The target was the nonstructural protein of Microvirus sp.

Target sequence: MQLVALSVFDLKGEFFFPPFFARNEQEGRRSFMNLCRDKSTNIGLNPDDFNLLSIGSFDDSTGLFSPNANGVALFLCNGSSAITP

Starting binder sequence: MSAAEELAREERRAQELVERGDEEGLARALREVLEERGYPESTARADGRFIARLMRKAENKEAVRVNLRGLFKDLAERERRQQ

Co-folded model of the target and the binder:
């Protein structure tokens, strides 16, 4: 089955975090939003400074990673999107 | 004057800057869009530059256009949630 590969980009540090995987994009977004709400982490203290991107897919039956069709990470949301009243 | 109409216009302007290859203009336009919506100045500058710098890294403009659509989709969703 195909997993979504995701990464968090630190806008101030200009680097991507090690990737993480989810069963679908929405699950990955939910995980990121939870990190943005966790004030014990740097992401949670400064969610505006972090973007969530999809970077490819991973087939857990073959172990093969496939990058996005355009060869670049795809912007999904900024951490400020997790902040709701 | 609707928020959705304003975002659509701003996205069209950003896409035109991609077509012209105007990286600095794109970074500035995106910074303005984000600042108007309450993003801190430093974040708006950094995020605008992140997107605009894709013009150097990507082999073609489609990668930049896809990321612009993602950014403006995120902004539109935020505005709906605030209503």
């Amino acid at each position: 089955m195909q997993l979504v590969a995701l990464s968090v980009f630190d806008l101030k540090g200009e680097f991507f975090f090690p990737p993480f995987f989810a069963r679908n994009e929405q699950e990955g977004r939910r995980s990121f939003m939870n990190l943005c709400r966790d004030k014990s982490t740097n992401i949670g203290l400064n969610p505006d400074d972090f973007n969530l991107l999809s970077i490819g897919s991973f087939d857990d039956s073959t172990g093969l990673f496939s990058p996005n069709a355009n060869g670049v990470a795809l912007f999904l949301c900024n951490g400020s999107s997790a902040i709701t009243p | 004057m609707s928020a959705a109409e304003e975002l659509a216009r701003e996205e069209r302007r950003a896409q035109e800057l991609v077509e012209r290859g105007d990286e600095e203009g794109l970074a500035r336009a995106l910074r303005e869009v984000l600042e108007e919506r309450g993003y801190p100045e430093s974040t708006a500058r950094a995020d605008g530059r992140f997107i605009a710098r894709l013009m150097r890294k990507a082999e073609n403009k489609e990668a930049v256009r896809v990321n612009l659509r993602g950014l403006f989709k995120d902004l539109a969703e935020r505005e709906r949630r605030q209503q």

All structures and binding effects described here were computed rather than measured, and they may be mistaken.

## Step 1: Position 46

Swapping A46P in the binder's third helix was predicted to weaken binding. The alanine had rested against target L11, whereas the variant could not be placed reliably. Proline lacks a backbone NH and probably disturbed the helix.

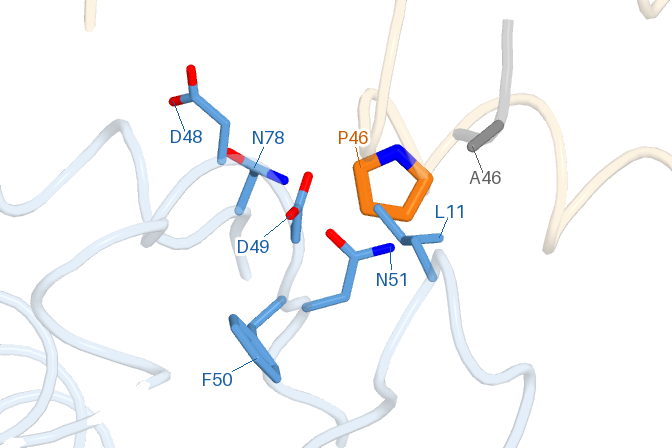
A46P is overlaid on the earlier pose near target L11 and D48, with the old side chain gray, the new one orange and target residues blue. Only one of the repeated predictions is pictured each time, with dashes for its possible hydrogen bonds; only those that persist from model to model count as bonds in the text.

## Step 2: Position 62

E62D, in the fourth helix, left predicted binding essentially unchanged. The glutamate had only grazed target N70, and the shorter aspartate made no lasting contact, so little seemed to be at stake. The starting design remained the running best.

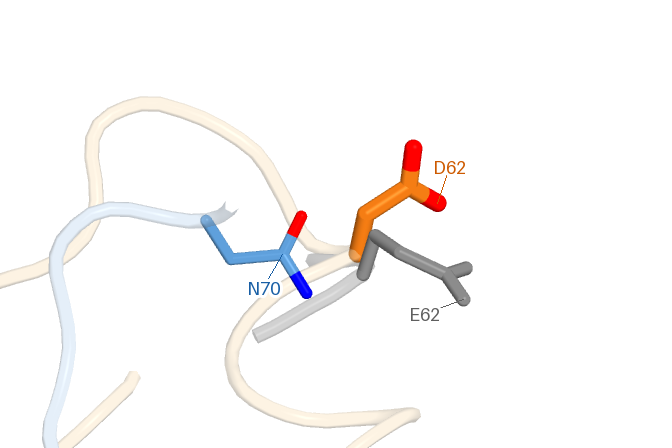
E62D is shown beside target N70.

## Step 3: Position 67

The N67R variant was expected to be a weaker binder. In the fourth helix, the asparagine had hydrogen-bonded to the backbone of target A73 and F75 and lain against L74. Arginine, which gave no dependable pose, may have been too long for so close an approach.

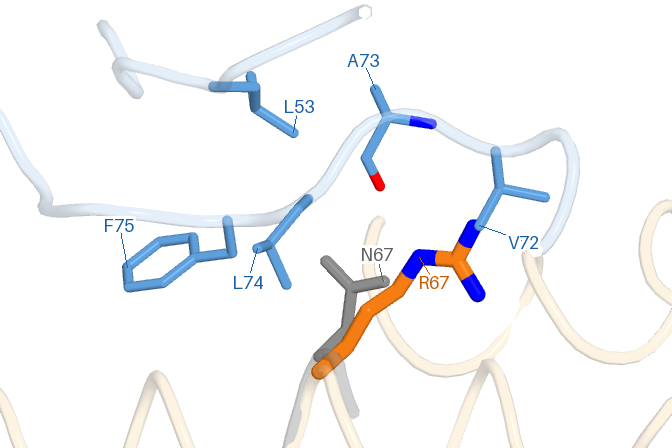
N67R is overlaid on the earlier pose near target A73, L74 and F75.

## Step 4: Position 74

D74N was predicted to impair binding. This fourth-helix aspartate had leaned on target F75 and C77 and hydrogen-bonded to S81. The variant's placement was uncertain, but since asparagine is similar in size, the carboxylate itself probably mattered.

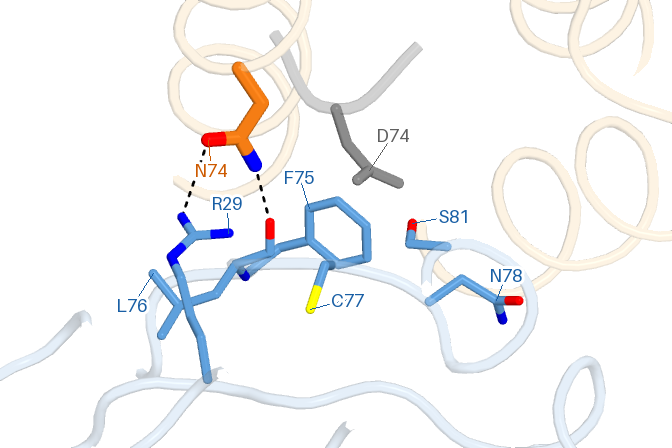
D74N is shown near target F75, C77 and S81.

## Step 5: Positions 43, 50 and 62

Together, T43R, F50H and E62L underperformed in silico. In the third helix, T43 had touched target D48 and hydrogen-bonded to D49, while F50 had covered target F9, L11, F16 and L53. Polar histidine may have suited that hydrophobic patch poorly, but no clear pose emerged and no single swap could be blamed.

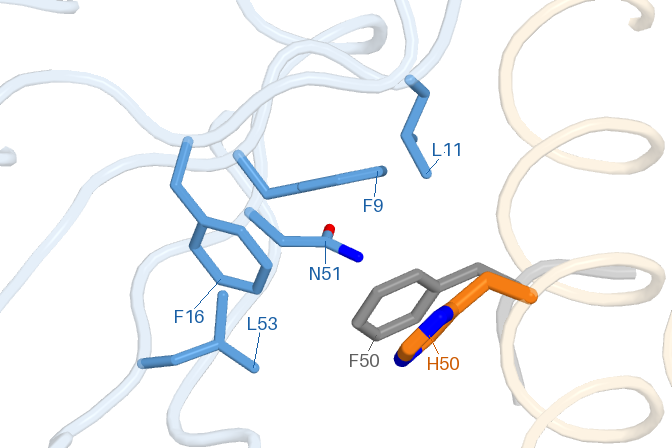
F50H is overlaid on the earlier pose among target F9, L11, F16 and L53.

## Step 6: Positions 39, 71 and 78

A variant carrying Y39N, L71F and R78E was predicted to bind more weakly. Loop residue Y39 had contacted target N78, and in the fourth helix L71 had met target F75 while R78 brushed target S80 and S81. With the pose unresolved, the effects of shrinking, enlarging and reversing the charge of these side chains could not be separated.

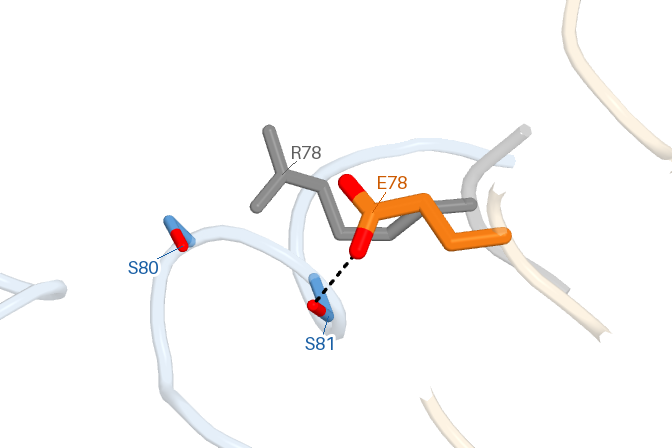
R78E is shown beside target S80 and S81.

## Step 7: Position 67

N67H performed about as well as the running best in silico and was not retained. Histidine is compact and polar, so it might have replaced some of the asparagine's bonding to the target backbone, although its pose was too uncertain to tell.

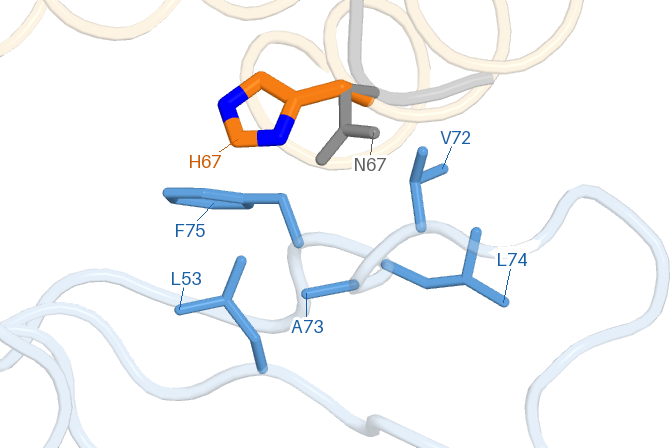
N67H is shown near target A73, L74 and F75.

## Step 8: Positions 50, 55 and 74

Combining F50L, M55L and D74S was predicted to weaken binding, and the variant had no trustworthy pose. M55 had made no persistent target contact. The other swaps shrank the side chain on the hydrophobic patch and removed the carboxylate beside target S81, and the latter may have been costly, as in step 4.

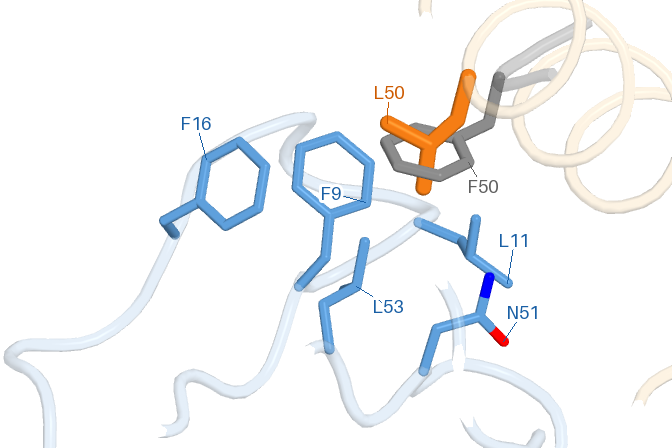
F50L is shown among target F9, L11, F16 and L53.

## Step 9: Position 50

F50I alone underperformed in silico. Phenylalanine's broad contact with the patch around target F9 gave way to an uncertain placement. Isoleucine is also hydrophobic, but its branching next to the backbone may have fitted this helical site badly.

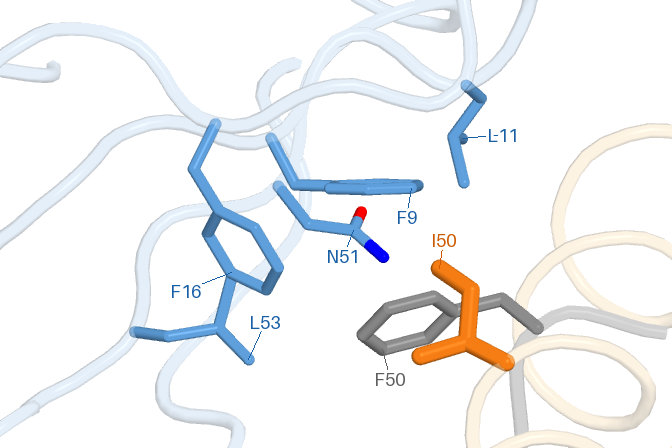
F50I is shown among target F9, L11, F16 and L53.

## Step 10: Position 71

With L71Y, the design was predicted to bind much more tightly and became the running best. Tyrosine lay against target F75 as leucine had, perhaps offering the ring a broader surface. Binder L54 gained contact with target V72 and A73, and binder R78 with target N78. Meanwhile, binder Y39 left target N78, and binder N67 lost its bond to target A73.

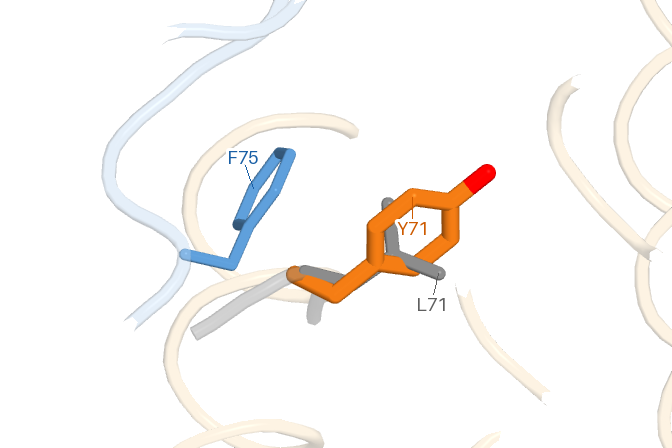
L71Y is shown against target F75.

## Step 11: Positions 63 and 71

A63V with the reversion Y71L was predicted to impair binding. In the fourth helix, valine kept alanine's contact with target N70 and added V72, and leucine still met target F75. However, binder I51 lost target F75, and binder L54 lost target V72 and A73. Given step 10, removing tyrosine was the likelier cause.

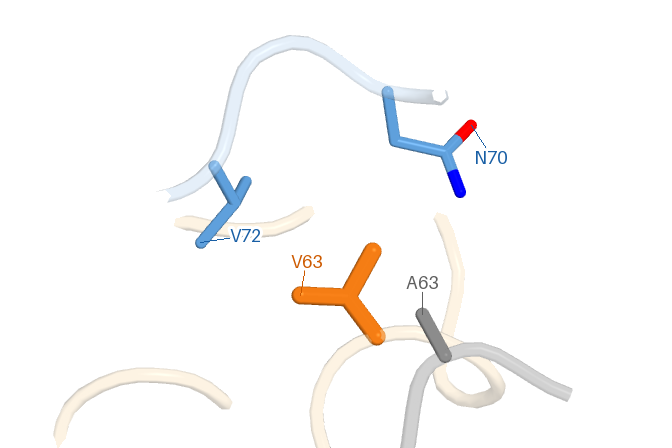
A63V is shown near target N70 and V72.

## Step 12: Positions 43, 50 and 74

T43Y, F50L and D74V together gave what was expected to be a far weaker binder, with no reliable pose. Tyrosine added bulk where threonine had bonded to target D49, and leucine was smaller than the ring it replaced. Valine could not reproduce the aspartate's hydrogen bonds to target S81 and the N78 backbone, plausibly part of the loss.

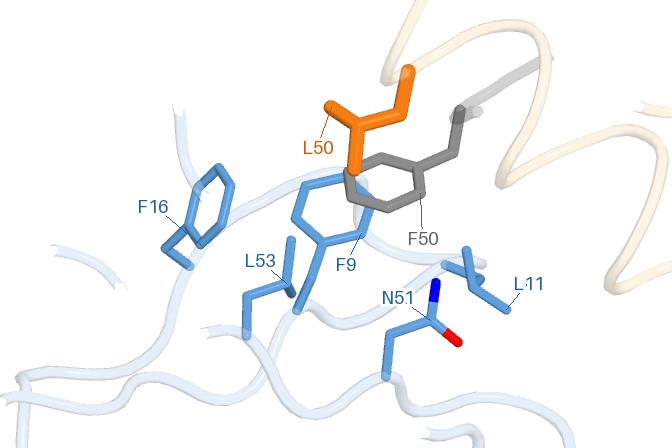
F50L is shown near target F9, F16 and N51.

## Step 13: Positions 67 and 81

The pair N67I and R81D was predicted to weaken binding severely. Binder N67 had bonded to the backbone of target F75, and R81, in the same helix, to that of target S81. The variant's pose was unresolved, but neither new side chain could donate such a bond, which may explain the result.

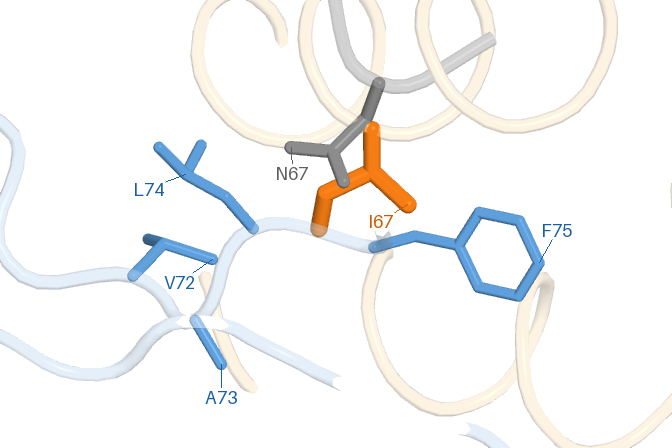
N67I is shown near target A73, L74 and F75.

## Step 14: Positions 51 and 59

I51F with E59K outperformed the running best by a wide margin in silico and replaced it. Loop residue K59 settled against target N70, which glutamate had only skimmed, and binder N67 regained its bond to target A73. Yet F51, in the third helix, lacked isoleucine's steady contact with target F75. Binder T43 also lost target D48 and D49, and binder F50 lost target L11. These contacts did not readily explain so large a gain.

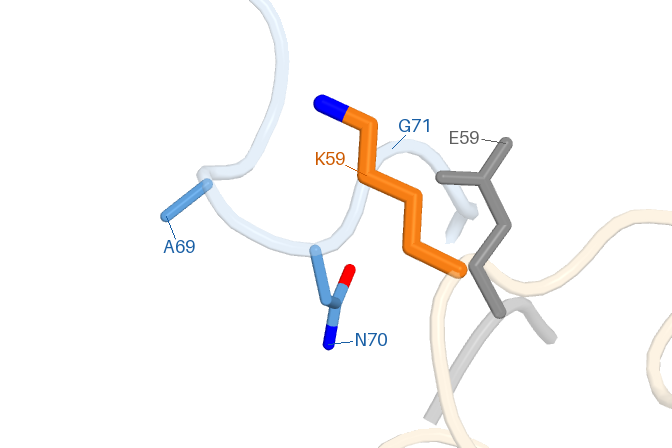
E59K is shown beside target A69, N70 and G71.

## Step 15: Position 70

G70N was predicted to strengthen binding and was carried forward. Glycine, in the fourth helix, had scarcely reached target F75, whereas asparagine rested on it and hydrogen-bonded to its backbone. Binder K59 also formed a backbone-to-backbone bond with target N70. The new amide probably helped by satisfying an exposed polar group on the target strand.

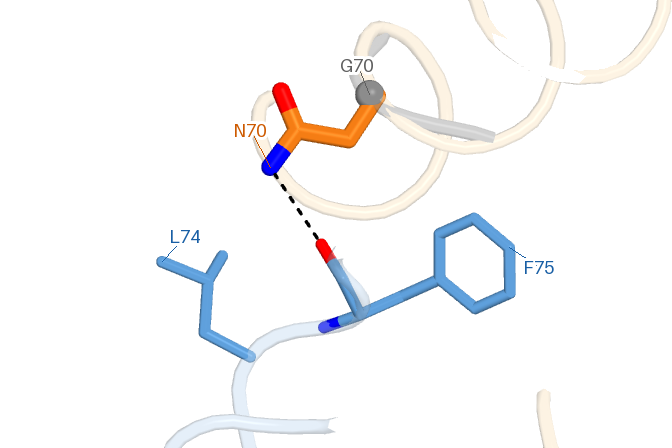
G70N is shown beside target L74 and F75.

## Step 16: Positions 57, 67 and 74

With K57Y, N67V and D74W, the binder was predicted to bind far more weakly and could not be positioned with confidence. K57 had been only marginally in touch with target V72. The other swaps put hydrophobic groups in place of side chains bonded to target A73, F75, N78 and S81, the more plausible source of the loss.

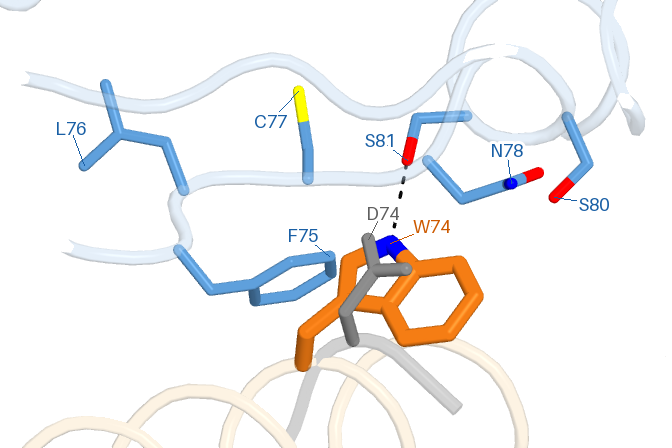
D74W is shown near target F75, C77, N78 and S81.

## Step 17: Positions 50 and 53

F50G with R53K was predicted to impair binding greatly, and the pose changed. Phenylalanine had covered target F9, F16 and L53, whereas glycine offered only a backbone hydrogen bond to target N51. Binder residue 53 traded faint contact with target F9 and E14 for faint contact with L11. Losing the hydrophobic side chain probably mattered more.

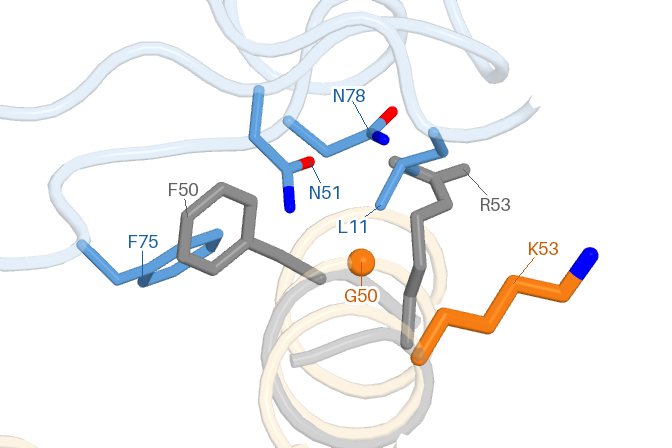
F50G and R53K are shown near target L11, N51, F75 and N78, with the old binder overlaid on the new pose.

## Step 18: Positions 50, 54 and 60

F50L, L54I and N60T yielded what was expected to be a stronger binder, and it became the running best. L50 kept only target F9, I54 met target V72 as leucine had, and loop residue 60 still made no lasting contact. Binder T43 gained target L11 and binder F51 gained target F75, suggesting that the third helix had settled differently. No single swap could be credited, but leucine at 50 appeared acceptable in this background.

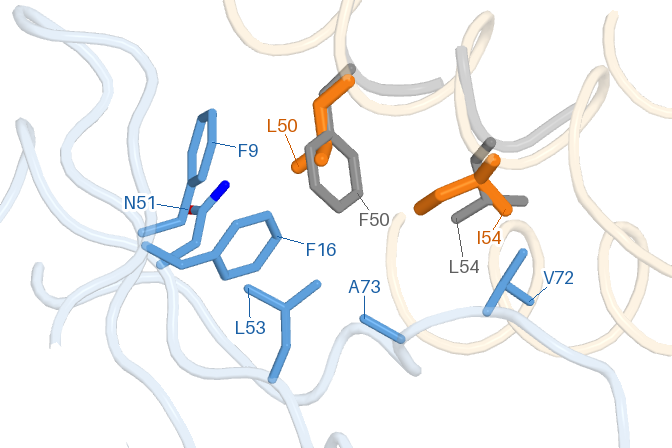
F50L and L54I are shown near target F9, F16, L53 and V72.

## Step 19: Position 57

K57R made no appreciable difference to predicted binding and was set aside. Both positively charged side chains, in the third helix, only brushed target G71 and V72.

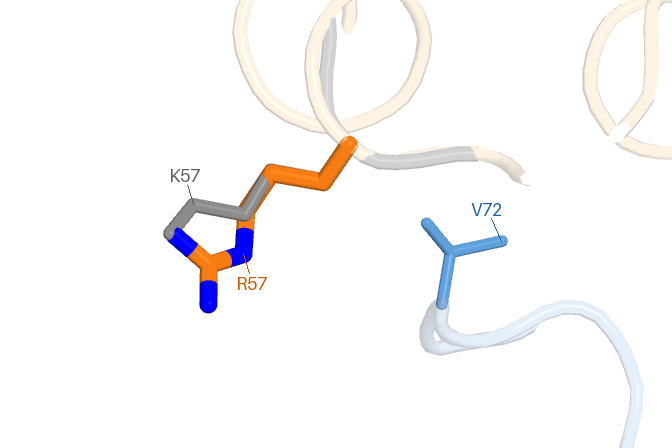
K57R is shown beside target V72.

## The final design and the target's preferences

The best design overall came from step 18 and carried F50L, I51F, L54I, E59K, N60T, G70N and L71Y. It was predicted to bind far more tightly than the start, with a confidently modelled interface.

Final binder sequence: MSAAEELAREERRAQELVERGDEEGLARALREVLEERGYPESTARADGRLFARIMRKAKTKEAVRVNLRNYFKDLAERERRQQ

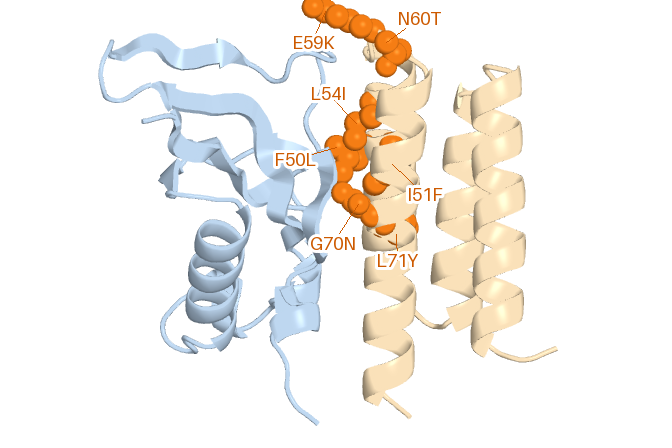
The final complex is shown with the target pale blue, the binder pale orange and side chains that differ from the start as orange spheres.

The predictions favored a binder that engaged the target strand around F75 with both rings and polar groups. Binder Y71 and F51 lay against F75, while asparagines at 67 and 70 bonded to its backbone. Binder D74 bonded to target N78 and S81, supported by arginines at 78 and 81. Of these choices, Y71, N70 and D74 had the clearest support from single swaps.

Elsewhere, the favored binder placed phenylalanine or leucine at 50 against target F9, small residues at 43 and 46 against target L11, and an aliphatic residue at 54 against target V72. Binder D47 bonded to target N51, R49 formed a salt bridge with target E14, and K59 met target N70. Positions 57 and 62 tolerated conservative swaps.

The predictions argued against proline at 46, isoleucine at 50, arginine at 67 and even asparagine at 74. Glycine or histidine at 50 and hydrophobic residues at 67 or 74 also appeared unfavorable, although they were tested only alongside other swaps.